# Fitting a minibinder to a hydrogenase maturation protease

The surface this binder covers is formed by two helical stretches and their neighboring loops, with exposed hydrophobic side chains bordered by polar and charged ones. It belongs to a hydrogenase maturation protease from Betaproteobacteria, and the binder is a 65-residue, three-helix miniprotein. Nothing here is measured: the structures are computed, and each outcome is a model's judgment of the variant's interface.

Target sequence: MVAARILCIGNRFVGGDDFGPRVYDTLAGMERPADVEIVDGGLAGLNLLRFLEDGRPVVFVDAVSGFASIGEITVIDGDTVARQTNGSFGHEAGLPFLLSVLPAVVDNPPPRIRLVGCEGGASDGAVLDAARLSLQLALEAG

Starting binder: SEEERKEEVAKKIYELVLEEIKDYNGGELSESDIKFVTRIIRKLKKNSSLEKLEEFYETYKKLAQ

The predicted pose of the binder on its target:
């Protein structure tokens, strides 16, 4: 049974930034509890609702703009994400839009949501740091 | 009627989500994908006003471009 999920958002071909996909690949190679599900969210927008329906905690991983210095990792709570314009995150479907739809399709209280973001381009070290942080946050919520 | 309008808008959102999933899957839709979208659209329609559904559609259409 899934206790928490890490949803990596990104498009290797959009924005020139593959941060989410790189973190996904890193997480896939790490040891982790069997009840933490790692998802390559790709370009899917409302398709991601299938991973949010059960109300279990979620950590998103996505490129960000306007939250930190270039190359820095930042943690953003779900309420802050929901208040942003779509230009602050990856551009496919937009996380703020996804979160706005969520209350209409989830019958229970919405999942606890946080985002691990990287400003601008990410070094291999930053990708590893983001993967570790995402897992830590998922385990704390689970 | 208002219900007919909701049905029309819901169908438009349904089609956009199916296209998104199809693109994600490389051009294919599974039976489970279709069931998922049908379920989500039913819930969205049931739990949203016409005005809200129209807002969702316009925003999603814009993002899907």
């Amino acid at each position: 049974m899934v206790a928490a999920r890490i949803l990596c958002i990104g498009n290797r071909f959009v924005g020139g930034d593959d941060f989410g996909p790189r973190v996904y690949d890193t997480l896939a190679g790490m040891e982790r509890p069997a009840d933490v599900e790692i998802v390559d969210g790709g370009l899917a927008g409302l398709n991601l609702l299938r991973f949010l329906e059960d109300g279990r905690p979620v950590v998103f991983v996505d490129a960000v703009s306007g939250f930190a210095s270039i190359g820095e990792i930042t943690v953003i709570d779900g309420d802050t994400v929901a208040r942003q314009t779509n230009g602050s995150f990856g551009h496919e479907a937009g996380l703020p839009f996804l979160l706005s739809v969520l209350p209409a399709v989830v019958d229970n209280p919405p999942p606890r949501i946080r985002l691990v973001g990287c400003e601008g381009g990410a070094s291999d070290g930053a990708v590893l740091d983001a993967a570790r942080l995402s897992l830590q946050l998922a385990l704390e919520a689970g | 009627s208002e219900e007919e309008r909701k049905e029309e808008v819901a169908k438009k959102i349904y089609e956009l989500v199916l296209e998104e999933i199809k693109d994600y899957n490389g051009g294919e839709l599974s039976e489970s994908d279709i069931k998922f979208v049908t379920r989500i659209i039913r819930k969205l329609k049931k739990n949203s006003s016409l005005e809200k559904l129209e807002e969702f559609y316009e925003t999603y259409k814009k993002l899907a471009q």

Each step alters the incumbent, the best design so far. Changes always refer to the binder, and since they come in groups, explanations of their effects are inferences.

## Step 1: V17F/F36W

What happens with larger, aromatic side chains at position 17 in helix 1 and position 36 in helix 2? Predicted affinity increases, and this variant becomes the incumbent.

Val17 rests on the target's Leu46, whereas Phe17 also reaches Leu49. Trp36 keeps the old phenylalanine's packing against the target's Asn47, Leu49, Arg50 and Glu53 and adds a hydrogen bond to Glu53, which an indole NH can donate. Either gain could outweigh the contacts lost by the binder's Tyr24 and Ile40.

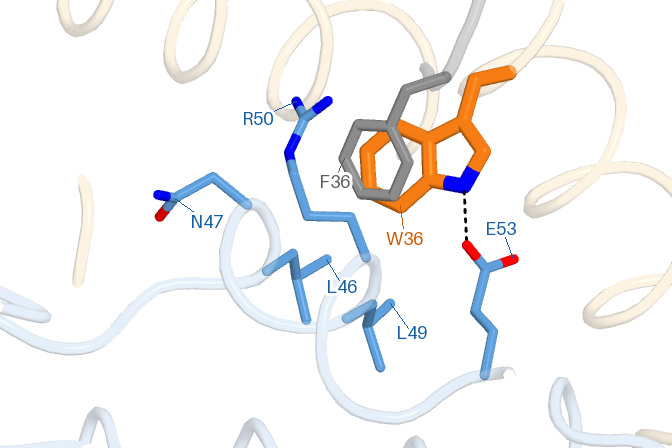
F36W beside the target's Leu49, Arg50 and Glu53, with the old side chain gray, the new one orange and target residues blue. Here and below, any dashes link polar atoms that lie close in one sampled model; a bond that most other predictions lack is treated as absent in the text.

## Step 2: R39M/K43H

How does helix 2 fare with methionine and histidine replacing two positive residues? Computed binding goes down sharply, and the incumbent stays.

The model cannot place this variant reliably. In the incumbent, Arg39 has no steady partner, but Lys43 lies against the target's Val105 and forms a salt bridge with Asp107. Shorter, mostly neutral histidine is unlikely to preserve that bridge.

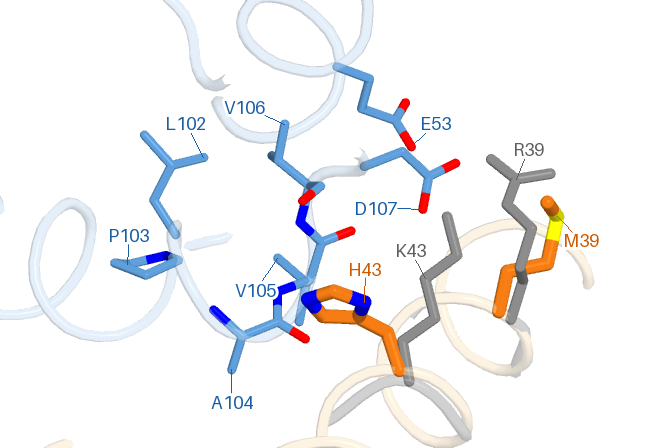
K43H and R39M, laid onto the earlier design's pose, near the target's Glu53, Val105 and Asp107.

## Step 3: R39K/K43L/Y60E

What about lysine at 39 and leucine at 43, with glutamate at 60 in helix 3? Predicted binding is much weaker, so none is kept.

Lys39 gains a salt bridge to the target's Glu53, but Leu43 retains only the Val105 contact, without the Asp107 bridge. Glu60 still meets the target's Leu46, yet both it and the binder's Leu63 lose Phe97. A charge probably suits this hydrophobic patch poorly.

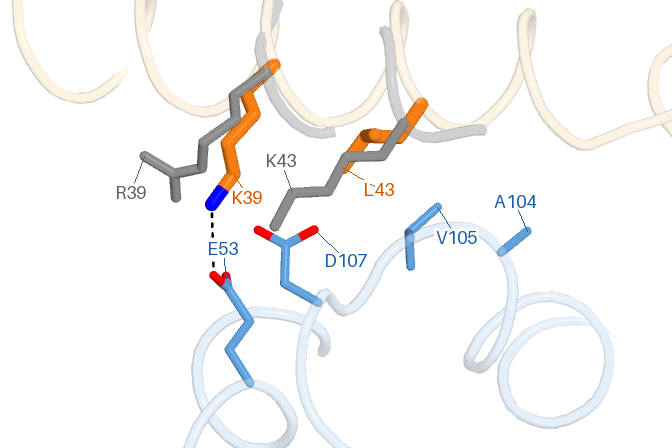
K43L and R39K with the target's Glu53, Val105 and Asp107.

## Step 4: E15P/E20D

How do a proline and a shorter acid affect helix 1? Predicted affinity decreases, and the incumbent holds.

Glu20 packs against the target's Gly45 and Leu46 and hydrogen-bonds to the backbone of Leu46 and Asn47. Asp20, one carbon shorter, only grazes these residues. Position 15 has no steady contact either way, though proline may distort the helix, and the binder's Phe17 slips off Leu49.

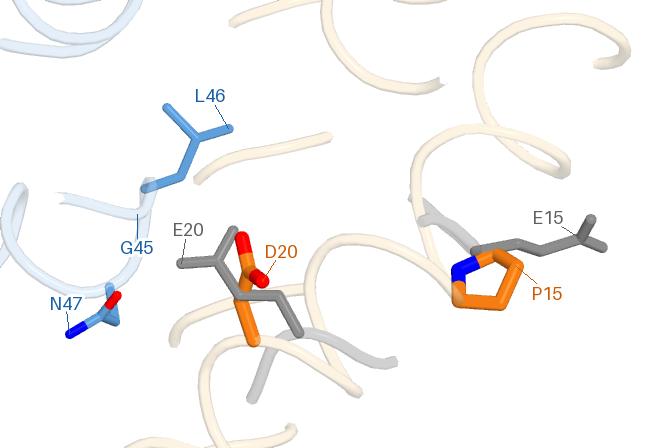
E20D and E15P with the target's Gly45, Leu46 and Asn47.

## Step 5: E20D/T59I

And if Asp20 comes with isoleucine at 59 in helix 3? Computed binding goes down, and both changes are dropped.

Asp20 hydrogen-bonds to the backbone of the target's Leu46 but loses the bond to Asn47 and glutamate's packing. Ile59 touches the target's Phe97 as threonine does, so the shortened acid is the likelier cause.

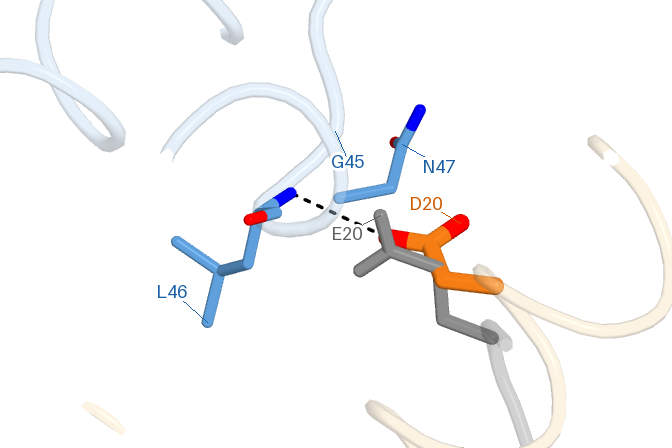
E20D against the target's Gly45, Leu46 and Asn47.

## Step 6: I40A/F56M

What follows from alanine at 40 in helix 2 and methionine at 56 in helix 3? Predicted affinity decreases steeply, leaving the incumbent in place.

Ala40 hardly reaches the target's Val105, which isoleucine covers. Phe56 spans the target's Phe97, Ser100 and Val101, while flexible Met56 gives up Ser100. Both changes plausibly thin the hydrophobic packing.

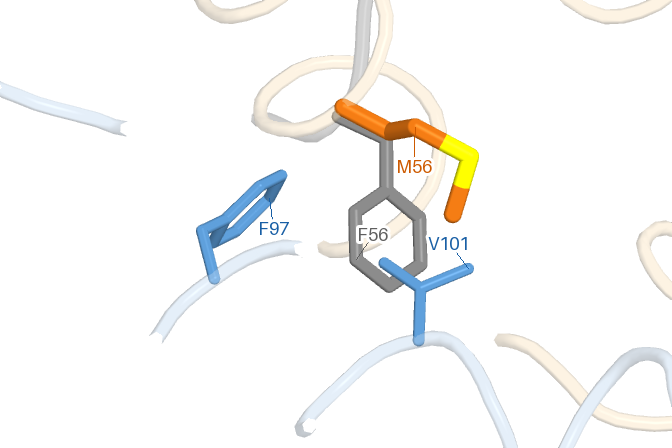
F56M near the target's Phe97 and Val101, with the old binder laid onto the new pose.

## Step 7: E15P/T59I/Y60A

Where do Pro15 and Ile59 lead alongside alanine at 60? The variant is set aside, with far weaker predicted binding.

Ile59 adds the target's Ala93, but Ala60 loses Phe97 and scarcely brushes Leu46, both of which tyrosine covers. Pro15 again has no steady partner, and the binder's Phe17 loses Leu49. The missing ring and a disturbed helix 1 could both contribute.

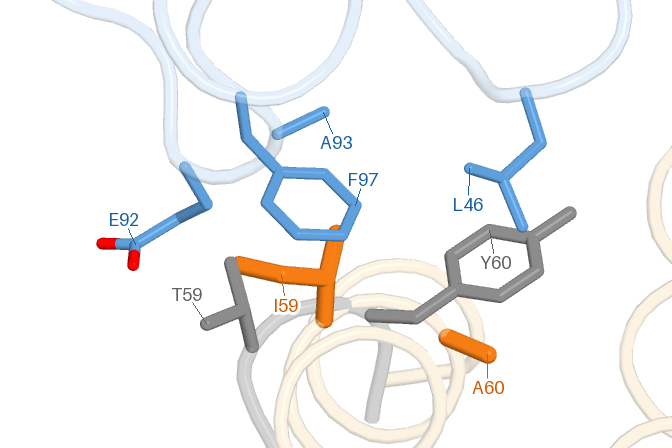
T59I and Y60A near the target's Leu46, Ala93 and Phe97, with the old binder laid onto the new pose.

## Step 8: Y24T/W36L/S48Q

What do threonine at 24 in helix 1, leucine at 36 and glutamine at loop position 48 do together? Computed binding goes down a long way, and the incumbent remains.

Leu36 keeps the target's Asn47 and Arg50 but loses Leu49 and Glu53, hydrogen bond included, suggesting that this spot needs a broad ring. Thr24 loses tyrosine's faint touch on the target's Asn47. Gln48 meets the target's Ala104 more fully than serine does, but the binder's Asn47 stops packing there.

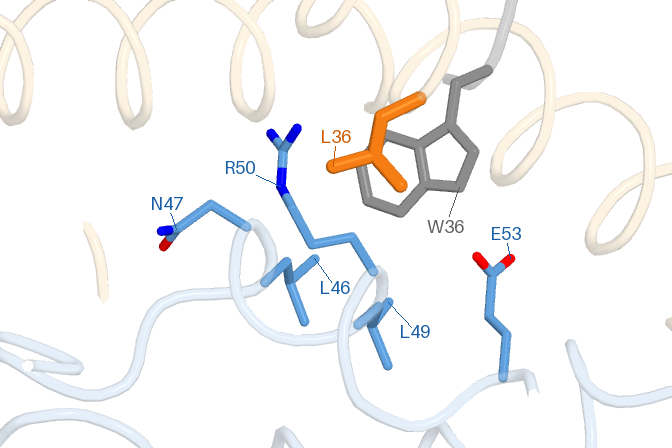
W36L with the target's Asn47, Leu49, Arg50 and Glu53.

## Step 9: Y24W/I40F

How does the interface respond to extra bulk at 24 and 40? Predicted binding is much weaker, and neither change survives.

Trp24 reaches the target's Gly41 and Leu48, and Phe40 adds Leu49 and Val101 to isoleucine's Val105 contact. However, the binder's Phe17 loses Leu49 and Trp36 loses the target's Asn47. The new rings may be crowding their neighbors.

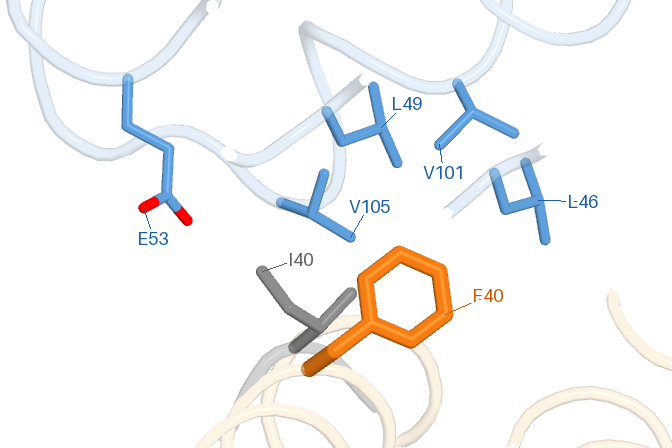
I40F among the target's Leu49, Val101 and Val105.

## Step 10: L44F/L63V

What comes of enlarging Leu44 in helix 2 while shortening Leu63 in helix 3? A large decrease in predicted affinity leaves the incumbent unchanged.

Phe44 extends from the target's Val105 to Val101 and Ala104. Val63 keeps the target's Ala93 and Phe97 but loses Gly94. The contacts do not explain so large a drop, though a tight fit at 44 or valine's lower helix propensity could matter.

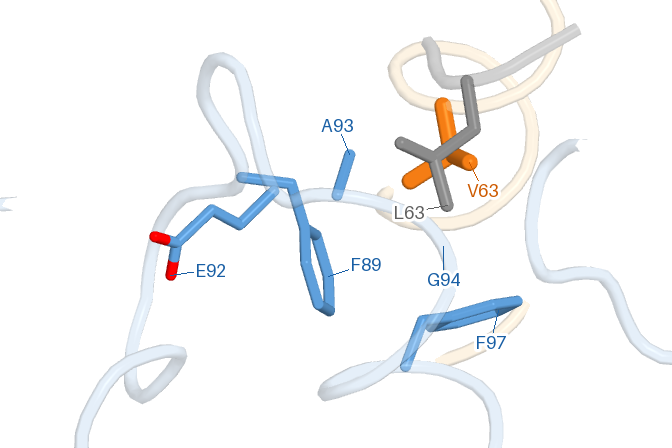
L63V beside the target's Ala93, Gly94 and Phe97.

## Step 11: Y24F/K43R

What if position 24 loses its hydroxyl and Lys43 becomes arginine? Computed binding is essentially unchanged, so the incumbent stays.

Phe24 settles against the target's Asn47. Arg43 preserves the Val105 packing and Asp107 salt bridge, adding a hydrogen bond to the Val105 backbone. Alongside steps 2 and 3, this suggests that a long, positive side chain is what counts.

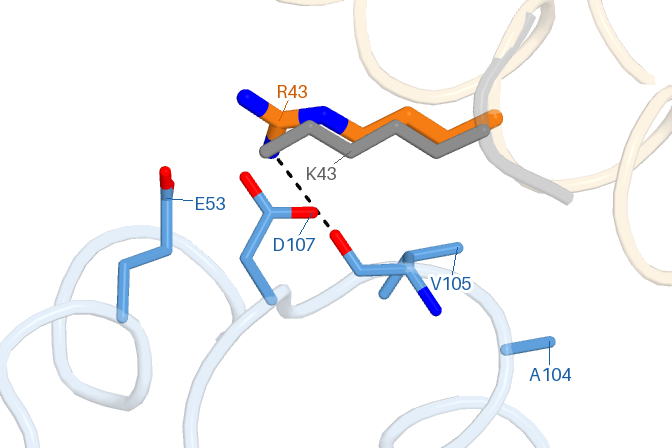
K43R with the target's Val105 and Asp107.

## Step 12: E20Q/D33S

How does neutralizing Glu20 and helix 2's Asp33 turn out? Predicted affinity decreases, and the pair is discarded.

Gln20 has glutamate's length but makes no steady contact, hinting that the target's backbone at Leu46 and Asn47 prefers a carboxylate. Ser33 replaces the salt bridge to the target's Arg50 with a hydrogen bond, usually a weaker attraction.

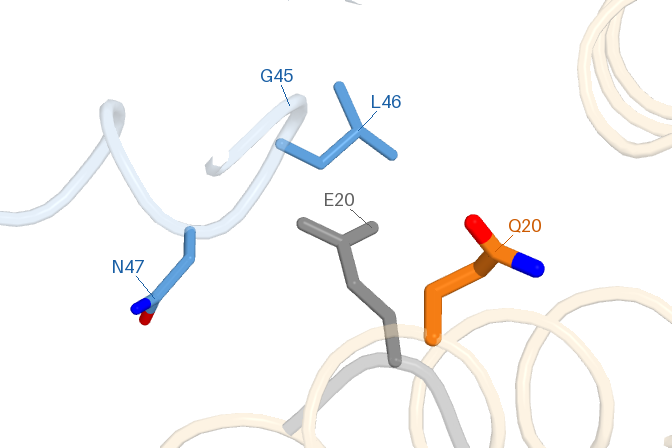
E20Q near the target's Gly45, Leu46 and Asn47.

## Step 13: F17N/F56M

What happens when asparagine and methionine replace the rings at 17 and 56? Computed binding goes down heavily, and the incumbent keeps its place.

Small, polar Asn17 loses the target's Leu49 and only skims Leu46 and Asn47. Met56 again misses the target's Ser100. Both hydrophobic patches appear less well covered.

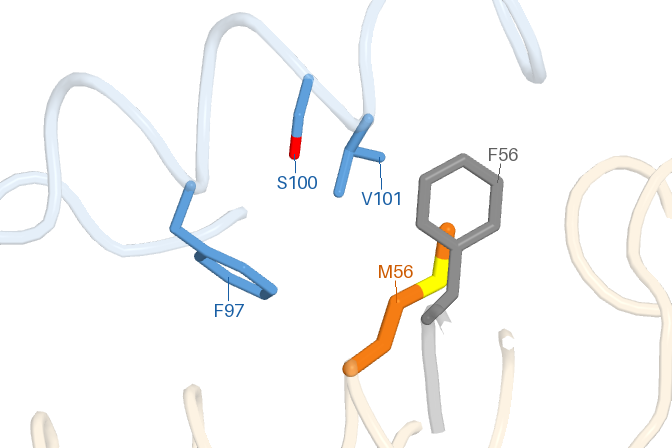
F56M with the target's Phe97, Ser100 and Val101.

## Step 14: F17L/I21V/L44Y

What about smaller hydrophobic residues at 17 and 21 in helix 1, plus tyrosine at 44? Predicted binding is weaker, and nothing carries forward.

Leu17 holds the target's Leu46 but not Leu49, while Val21 keeps isoleucine's contact with the target's Asn47. Tyr44 spreads from Val105 onto Val101 and Ala104, as the binder's Asn47 stops packing on Ala104. The added area seemingly fails to offset the losses.

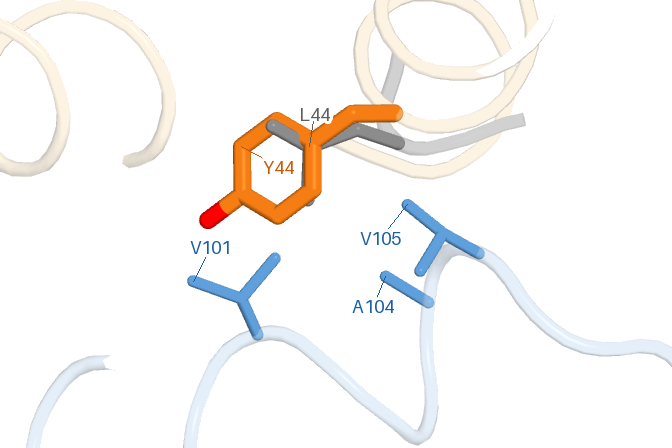
L44Y against the target's Val101, Ala104 and Val105.

## Step 15: E20H/Y24D/L44E

How does the binder fare with histidine at 20 and acids at 24 and 44? Predicted affinity decreases drastically, so the incumbent stands.

No dependable arrangement of the complex emerges. Histidine removes the carboxylate that grips the target's backbone, and Glu44 puts a charge where leucine meets the target's Val105. Asp24's share cannot be separated from theirs.

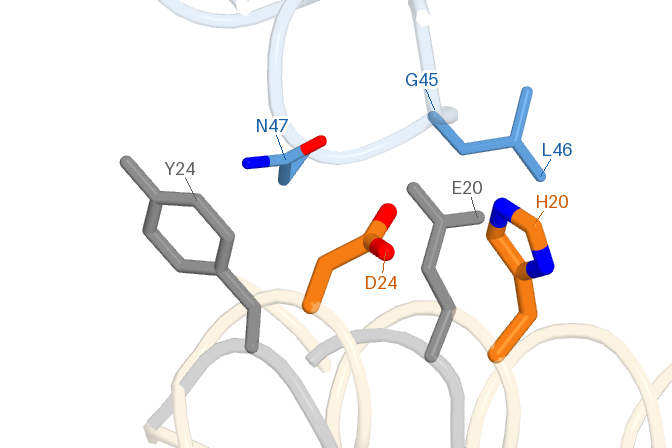
E20H and Y24D with the target's Gly45, Leu46 and Asn47.

## Step 16: D33N/Y60F

What results from an amide at 33 and a ring without its hydroxyl at 60? Computed binding goes down, and neither is adopted.

Phe60 covers the target's Leu46 and Phe97 just as tyrosine does. Neutral Asn33 loses the Arg50 salt bridge and finds no steady substitute, which with step 12 points to a need for negative charge.

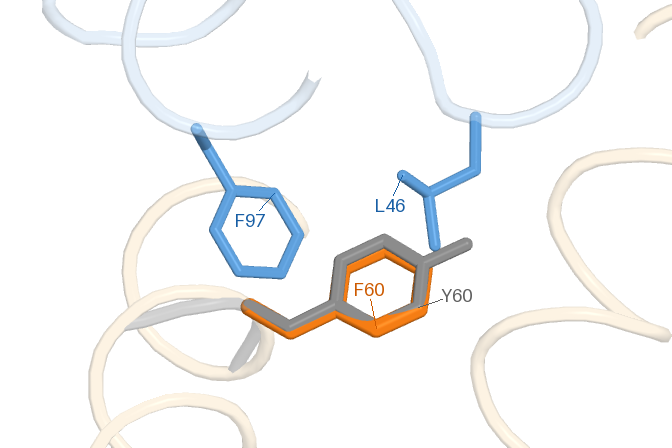
Y60F beside the target's Leu46 and Phe97.

## Step 17: E20L/F56W

Where do leucine at 20 and tryptophan at 56 take the design? Predicted binding is far weaker, and the incumbent is retained.

Trp56 keeps phenylalanine's partners, adds the target's Ala104 and hydrogen-bonds to Ser100. Leu20, whose side chain cannot accept hydrogen bonds, loses steady contact, and the binder's Phe17 leaves Leu49. Those losses may mask a useful tryptophan, or the larger ring may itself fit poorly.

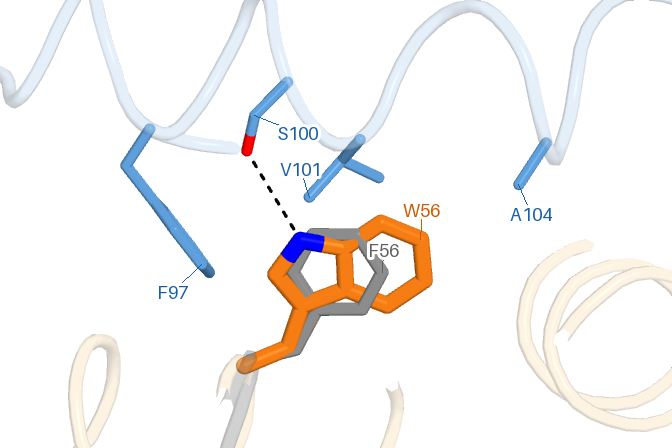
F56W with the target's Phe97, Ser100, Val101 and Ala104.

## Step 18: Y24D/S32D/T59I

What do aspartates at 24 and at 32 in helix 2 do together with Ile59? Predicted affinity increases, making this the new incumbent.

Asp24 hydrogen-bonds to the target's Asn47, which tyrosine only grazes. Position 32 has no steady contact before or after. Ile59 offers the target's Phe97 a more hydrophobic partner than threonine. Asp24 and Ile59 each appear in earlier losing variants, so those losses may stem from their companions, but no single change can claim this gain.

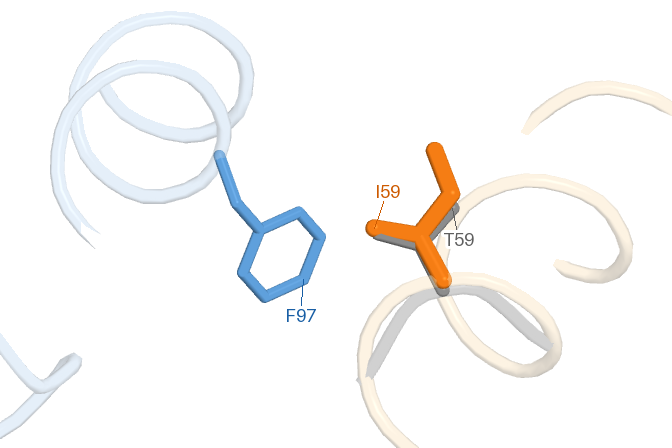
T59I beside the target's Phe97.

## What this target wants

The best design carries V17F/F36W from step 1 and Y24D/S32D/T59I from step 18. Its predicted binding is much stronger than the starting binder's, and its interface is modelled with confidence.

Final binder: SEEERKEEVAKKIYELFLEEIKDDNGGELSEDDIKWVTRIIRKLKKNSSLEKLEEFYEIYKKLAQ

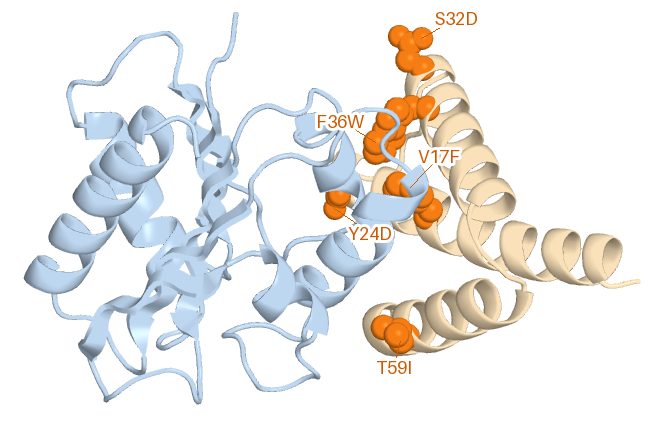
The whole final complex, with the target pale blue, the binder pale orange and side chains that differ from the start as orange spheres.

The predictions favor aromatic cover for the target's hydrophobic patches: Phe17 over Leu46 and Leu49, Trp36 between Leu49 and Glu53, Phe56 over Phe97 and Val101, and Tyr60 across Leu46 and Phe97. Medium-sized aliphatic residues complete the fit, with Ile40 and Leu44 on the target's Val105, and Ile59 and Leu63 on Phe97.

Around these, they favor polar residues of the right length and charge: Glu20 for the target's backbone at Leu46 and Asn47, Asp33 for Arg50, and lysine or arginine at 43 for Asp107. Asp24, facing the target's Asn47, is a more tentative preference.

The predictions argue against replacing Glu20, neutralizing binder positions 33 or 43, shrinking the aromatic residues, putting acids at 44 or 60, or placing proline in helix 1. Variants with rings at 40 or 44 also fare worse despite touching more of the target.